# Fitting a minibinder to a helical viral protein

How does a binder cover a surface where oily and charged side chains lie side by side? Burying nonpolar groups is generally favorable, but polar groups that lose their water need new partners. This is the problem posed by a helical site on the uncharacterized 11.5 kDa protein from the IAP2-VLF1 intergenic region of Autographa californica nuclear polyhedrosis virus.

Target sequence: MNTSVDVVTKLIHLQNNVLDIMREVDQYLNSDTPDYTIESLNAPGKQFDFLDEMLTKKLIESNAIVFDEKSKNLKIIHNNINMCLNWCINLITIKHYVQ

Starting minibinder, 82 residues: MSESKEEKEIQARAKLRAMVFFLKKFNESNDYSLEALEELGEEFKKEKSELVKEYPEEIKEVYEDMKKVIEKELEKEKEENQ

Structure prediction before any mutation:
């Protein structure tokens, strides 16, 4: 059974990773005027595939986290991560397929 | 009649920017109270006023979803501590 410190570390790491991916999602959605300086993707379709894969992997990672602790903040962080991941997947899907 | 692809794309970007703002601020402050969310909502309106004016419903949806997450955990915590 993991300690509360181990779960905190997993969630903070996951939250930071998700924030990084969300910045790339914003750049993808705003392809004609990107707000971020980070450059990693160049081609239509390939950017979608990359983001879809990363978002899906992080959602799986998030759903695999087991909480034995009763910390309100950790549960809120976890729920917010899941909500943001699901929204991002929906947003890039709309951009990719509705266009 | 239908919304244009450009309109749907801009609506999507509005929701994303709101989500990024709130998640980033929560991460920086480590304060997940309803009071903190309310203050962040006011801060968002100030920093992203054009987006809020153009897409108030989309931003309200994100705000309300985050509020529900916090309220759900507060309700659970209250029951568990009694």
């Amino acid at each position: 059974m993991n300690t509360s410190v181990d779960v905190v570390t997993k969630l903070i790491h996951l939250q930071n990773n998700v924030l990084d991916i969300m910045r790339e999602v914003d750049q993808y959605l705003n392809s004609d005027t990107p707000d971020y300086t980070i450059e990693s993707l160049n081609a239509p379709g390939k950017q979608f595939d990359f983001l879809d894969e990363m978002l899906t992997k992080k959602l799986i990672e998030s759903n695999a986290i087991v909480f034995d602790e009763k910390s309100k903040n950790l549960k809120i962080i976890h729920n917010n991560i899941n909500m943001c991941l699901n929204w991002c997947i929906n947003l890039i899907t709309i951009k990719h397929y509705v266009q | 009649m239908s919304e244009s692809k450009e309109e749907k794309e801009i609506q999507a970007r509005a929701k994303l920017r709101a989500m990024v703002f709130f998640l980033k601020k929560f991460n920086e402050s480590n304060d997940y109270s309803l009071e903190a969310l309310e203050e962040l909502g006011e801060e968002f309106k100030k920093e992203k006023s054009e987006l809020v004016k153009e897409y108030p419903e989309e931003i309200k949806e994100v705000y309300e979803d985050m509020k529900k997450v916090i309220e759900k955990e507060l309700e659970k915590e209250k029951e568990e501590n009694q």

Every structure here, and every gain, loss or tie, is computed rather than measured. The binder meets the target mainly through helices 1 and 4. Each design makes substitutions in the running best binder and is compared with it.

1. What does L74D, in helix 4, do to the starting binder? It gives a large predicted gain. Leucine rests against target K72, whereas aspartate forms a salt bridge with it. Pairing that positive charge probably explains the gain, which comes even though binder L16 loses contact with target L91. This design becomes the running best.

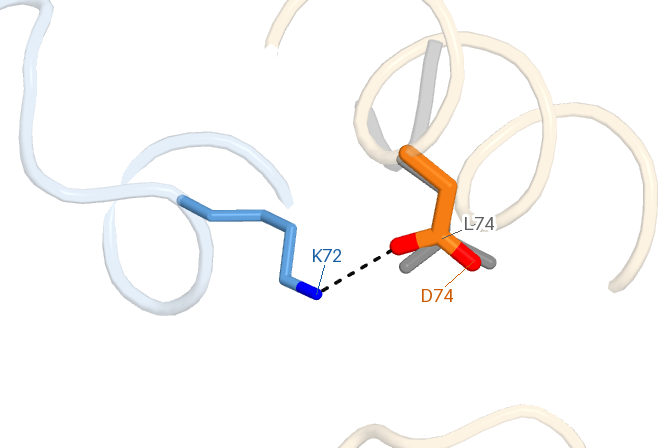
L74D is shown beside target K72, with the old side chain in gray, the new one in orange and the target residue in blue. These views use one predicted model apiece and draw its polar contacts as dashes; the text goes by what most predictions agree on, which may be fewer bonds.

2. How do K15T and V20W, both in helix 1, fare together? The design is predicted to bind far more weakly and is set aside. In the running best, binder K15 lies against target W87 and binder V20 against target M22. One side chain shrinks and the other grows, but the new complex cannot be modelled reliably, so the cause remains open.

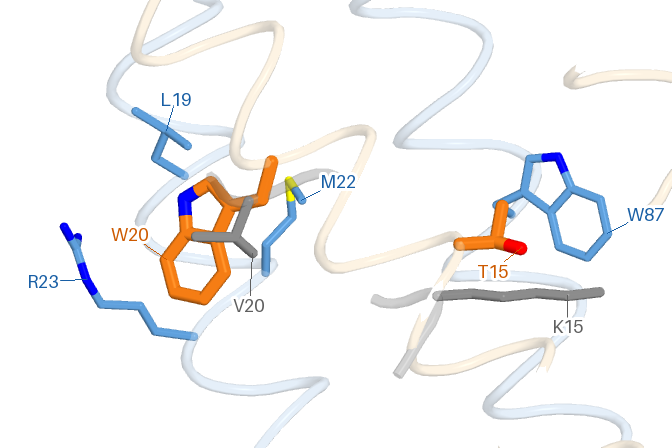
V20W and K15T are shown with target L19, M22, R23 and W87.

3. What follows from L16M in helix 1 and V69N in helix 4? Predicted binding is essentially unchanged, and neither is kept. Methionine retains leucine's contacts with target M22, V25 and D26 and also reaches L29 and C88. Asparagine gives up valine's contact with target I76 while forming hydrogen bonds to target N79 and N80. The two effects may cancel, or both may be small.

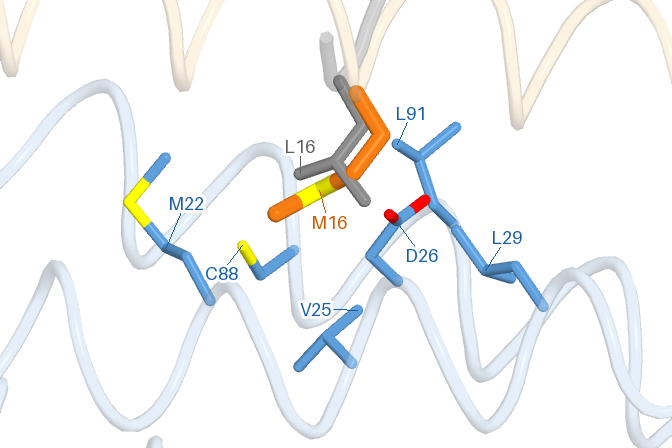
L16M is shown among target M22, V25, D26, L29, C88 and L91.

4. What happens with R17Y in helix 1 and M66V in helix 4? Predicted binding is greatly reduced, so the running best stands. Tyrosine replaces the salt bridge to target D26 with a hydrogen bond and packing. Valine only grazes target M83, which methionine lay against, and binder L16 loses target V25 and D26. The missing charge pair and the shorter side chain at position 66 could both contribute.

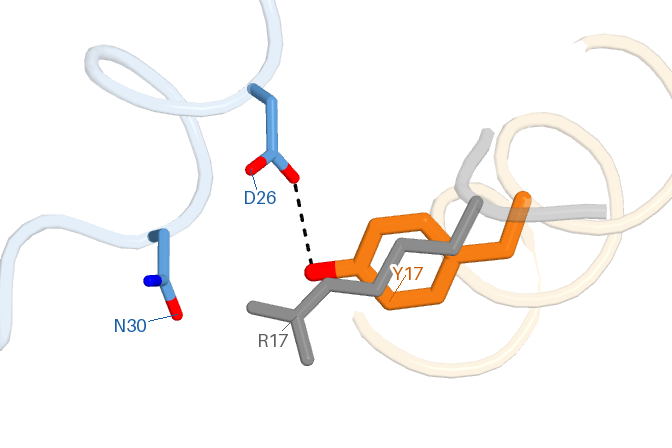
R17Y is shown with target D26 and N30.

5. Where does a design with L16Y and M66I stand? It scores far below the running best and is dropped. The original leucine touches target M22, V25 and D26, and the methionine touches target M83. Tyrosine adds a bulky ring and isoleucine branches close to the backbone, but without a dependable model of the complex, neither can be singled out.

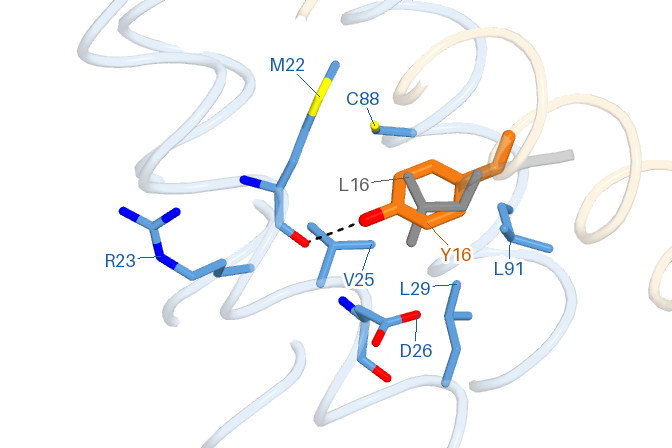
L16Y is shown amid target residues including M22, V25, D26 and L29.

6. What comes of M19F in helix 1 with E61F and D65I in helix 4? The result is a large predicted loss, and none is retained. Beforehand, binder M19 meets target C84 and W87, binder E61 meets that same tryptophan, and binder D65 meets target M83. The new placement is uncertain, so it shows no cause, but this addition of nonpolar bulk evidently does not help the prediction.

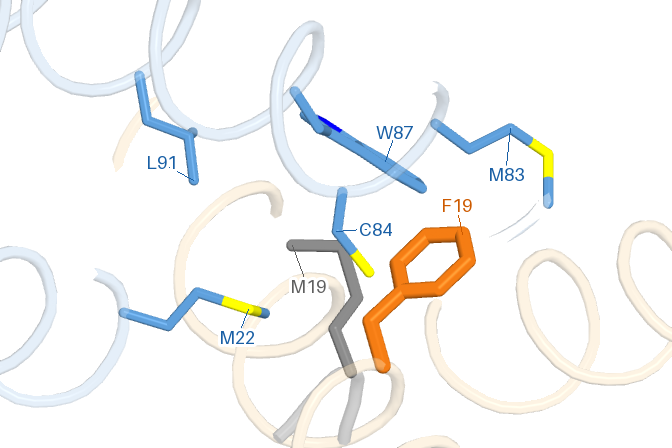
M19F is shown with target M22, M83, C84, W87 and L91.

7. How does the binder respond to R13S, M19L and V20W, all in helix 1? It is predicted to bind more weakly, and the set is discarded. Serine hydrogen-bonds to target D26 and N30 but lacks arginine's packing against L29 and N30. Leucine keeps methionine's partners and adds target M22, while tryptophan extends beyond valine's reach to target L19 and R23. In helix 4, binder E61 and M66 lose target W87 and M83, respectively. These losses may outweigh the new contacts.

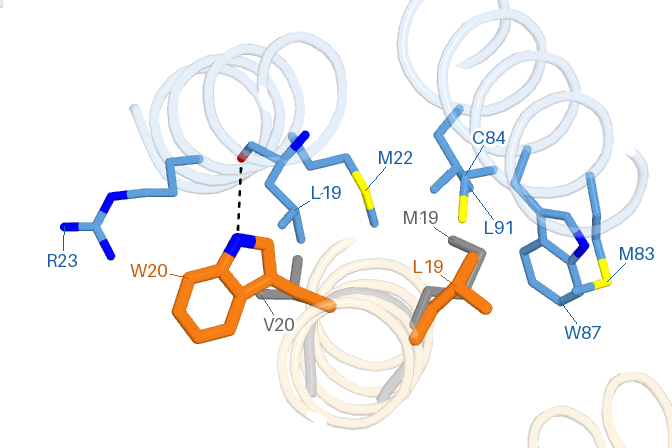
M19L and V20W are shown with target residues including L19, M22, R23 and W87.

8. What does F26L in helix 1 do on its own? It is predicted to diminish binding, so phenylalanine stays. Both side chains merely brush target N80, and the design even gains a salt bridge between binder E80 and target K70. The contacts do not explain the loss, although the ring might help support the binder's own fold.

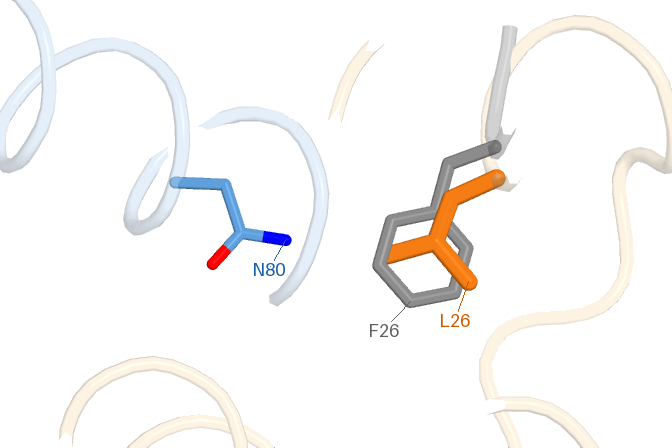
F26L is shown near target N80.

9. What is the effect of L16W with M19V? Predicted binding falls sharply, and both are rejected. In the running best, these helix 1 positions span the site, with binder L16 against target M22, V25 and D26 and binder M19 against target C84 and W87. Tryptophan may be too large at position 16, but that is a guess, since valine arrives with it and no trustworthy arrangement emerges.

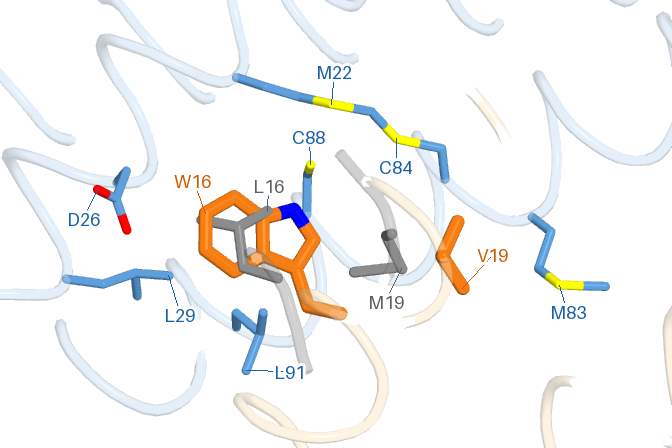
L16W and M19V are shown with target residues including M22, D26, C84 and L91.

10. How do N27S in helix 1 and M66W in helix 4 perform? They bring a slight predicted gain and enter the running best. Serine keeps asparagine's hydrogen bond to target Q15 but loses the one to N16. Tryptophan covers target N80 and C84 as well as methionine's partner, M83. That broader coverage is a plausible source of the gain, though the pair does not isolate it.

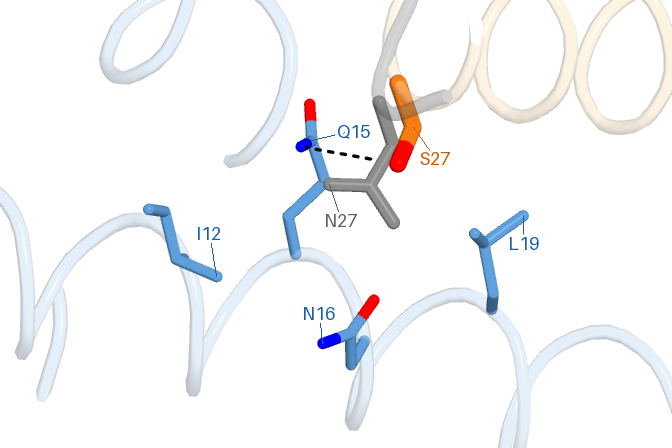
N27S is shown with target I12, Q15, N16 and L19.

11. What about K5T, near the start of helix 1? This design scores below the running best, and lysine remains. Both residues lie against target V98. Elsewhere, binder R13 gains a salt bridge to target D26, while binder loop residue Y32 loses target N73. These mixed changes offer no clear explanation.

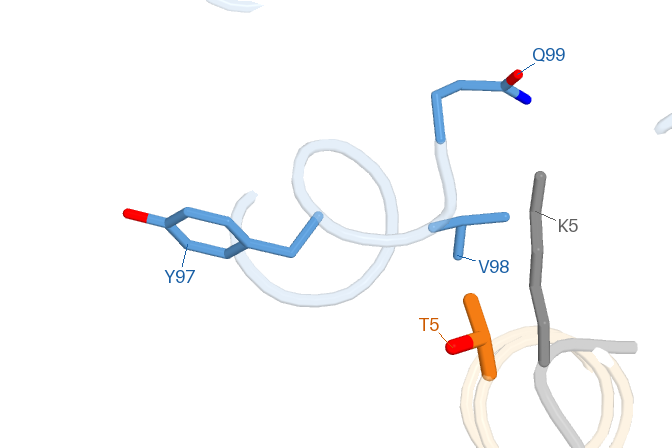
K5T is shown beside target Y97, V98 and Q99.

12. What results from E9I and V20Y in helix 1 with V69I in helix 4? Predicted binding is improved, and all three are carried forward. Position 9 trades a salt bridge to target K95 and a hydrogen bond to Q99 for packing against target L29 and K95. Tyrosine keeps valine's contact with target M22, adds target L19 and R23, and hydrogen-bonds to that arginine. Binder I69 retains valine's partners, target I76, N79 and M83. A ring with a polar tip seems suited to the mixed surface opposite position 20, but the credit belongs to the set.

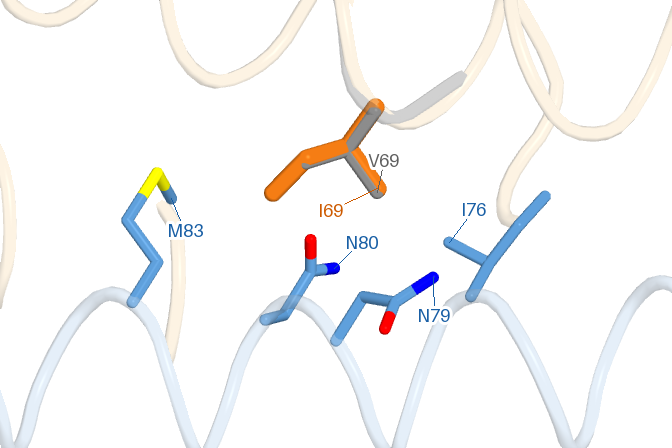
V69I is shown with target I76, N79, N80 and M83.

13. How does the combination of A12V and R13W in helix 1 with W66N in helix 4 fare? It is predicted to bind much more weakly and goes no further. Before the change, binder A12 touches target L91, binder R13 engages target D26, L29 and N30, and binder W66 covers target N80 and M83. Crowding, a lost charge pair or reduced packing could each matter, but the new binding geometry is too uncertain to tell.

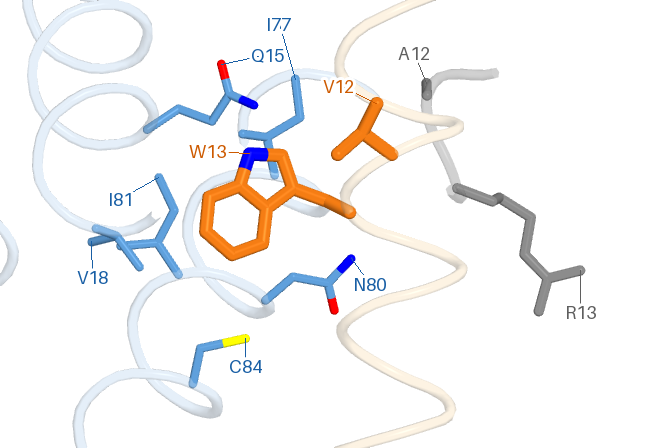
R13W and A12V are shown with the old binder laid onto the new pose, near target Q15, V18, I77, N80, I81 and C84.

14. What do K5Y, M19G and W66Q do together? They produce a predicted loss and are not adopted. Tyrosine keeps lysine's contact with target V98 and adds target Q99 and a hydrogen bond to the K95 backbone. Glutamine still touches target M83 and hydrogen-bonds to N80. Glycine, however, leaves target C84 and W87 almost untouched, and it generally destabilizes helices. The emptied position 19 is therefore a reasonable suspect, alongside the missing ring at 66.

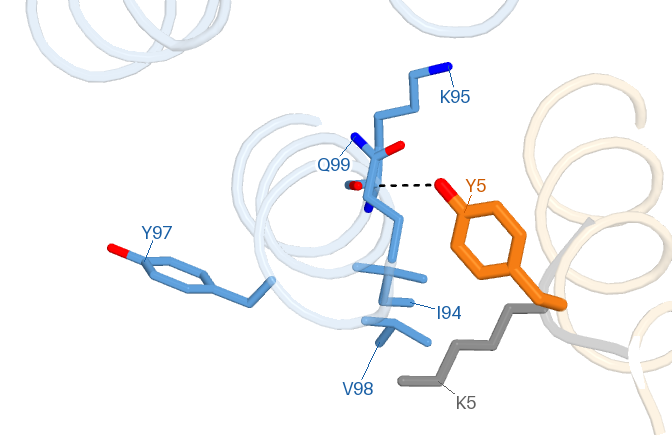
K5Y is shown with target I94, K95, Y97, V98 and Q99.

15. Where do S27G in helix 1 and D65G in helix 4 leave the design? It scores far below the running best, which stays as it is. Serine's contact with target Q15 nearly vanishes, as does aspartate's with target M83, and the hydrogen bond from binder D65 to target W87 is gone. Lost contacts and more flexible helices may both play a part.

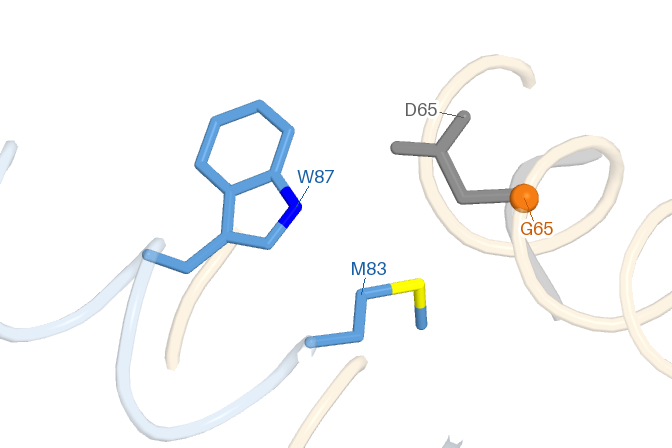
D65G is shown with target M83 and W87.

16. What happens when I10K and M19L in helix 1 accompany W66F in helix 4? The design is predicted to bind more tightly and becomes the running best. Position 10 has no lasting target contact before or after. Leucine keeps target W87 but gives up C84, while phenylalanine picks up that cysteine alongside target N80 and M83. Binder R17 also regains its salt bridge to target D26. Positions 19 and 66 may now share the space better, though lysine could help indirectly. M19L also appears in the losing design 7, so its companions seem to matter.

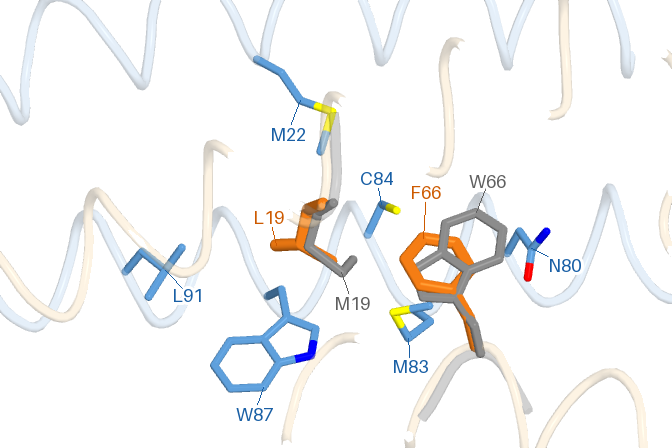
M19L and W66F are shown with target M22, N80, M83, C84, W87 and L91.

17. What is the effect of E6W and L16H in helix 1 with N30V in a loop? Predicted binding stays about level, and none is kept. Tryptophan reaches target D32, where glutamate had no steady partner. Histidine keeps leucine's contacts except target L91 and hydrogen-bonds to the backbone of target M22. Binder position 30 remains at the fringe of the interface. Binder R13 and R17 both lose their salt bridges to target D26, with the former pairing with target D32 instead, so gains and losses may balance.

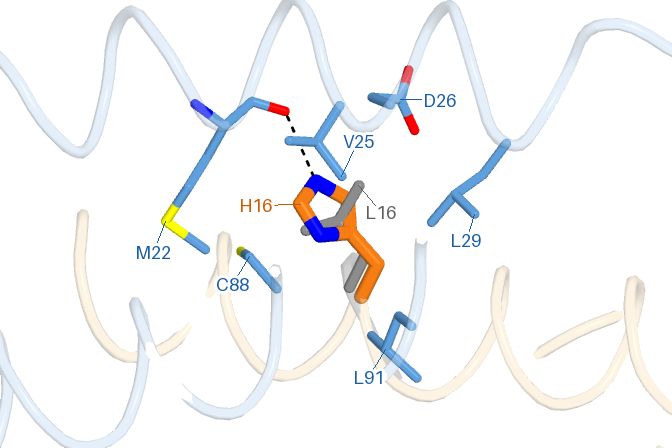
L16H is shown among target M22, V25, D26, L29, C88 and L91.

The best overall is design 16, which is predicted to bind far more tightly than the start. Relative to that binder, it carries E9I, I10K, M19L, V20Y, N27S, M66F, V69I and L74D.

Final sequence: MSESKEEKIKQARAKLRALYFFLKKFSESNDYSLEALEELGEEFKKEKSELVKEYPEEIKEVYEDFKKIIEKEDEKEKEENQ

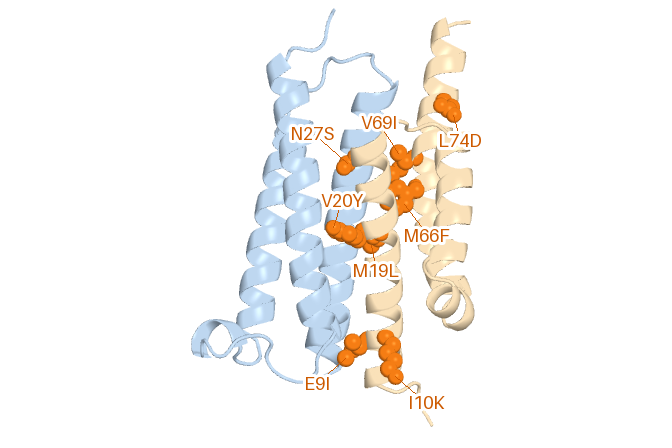
The whole final complex is shown with the target in pale blue, the binder in pale orange and the side chains that differ from the start as orange spheres.

What does this target want from a binder? The predictions favor a nonpolar center flanked by matched charges and hydrogen bonds. The clearest single lesson is aspartate at binder position 74, opposite target K72. In the confidently modelled final interface, binder E77 joins that pairing, while binder R13 and R17 pair with target D26.

In the center, the favored design places leucines at 16, 19 and 23 against the target surface formed by M22, C84, W87 and L91. Methionine and histidine also appear tolerable at 16. Phenylalanine at 66 covers target N80, M83 and C84, and isoleucines at 69 and 70 meet target I76. Around this core, the predictions favor isoleucine at 9 against target K95 and V98, tyrosine at 20 hydrogen-bonded to target R23, and aspartate at 65 hydrogen-bonded to target W87.

The predictions disfavor K5T and F26L, each tested alone. They also disfavor designs with tyrosine or tryptophan at 16, phenylalanine or valine at 19, branched aliphatic or amide side chains at 66, a replacement for either arginine at 13 or 17, or glycine in the contacting helices. Those warnings come from combined substitutions, so they apply less certainly to any one position.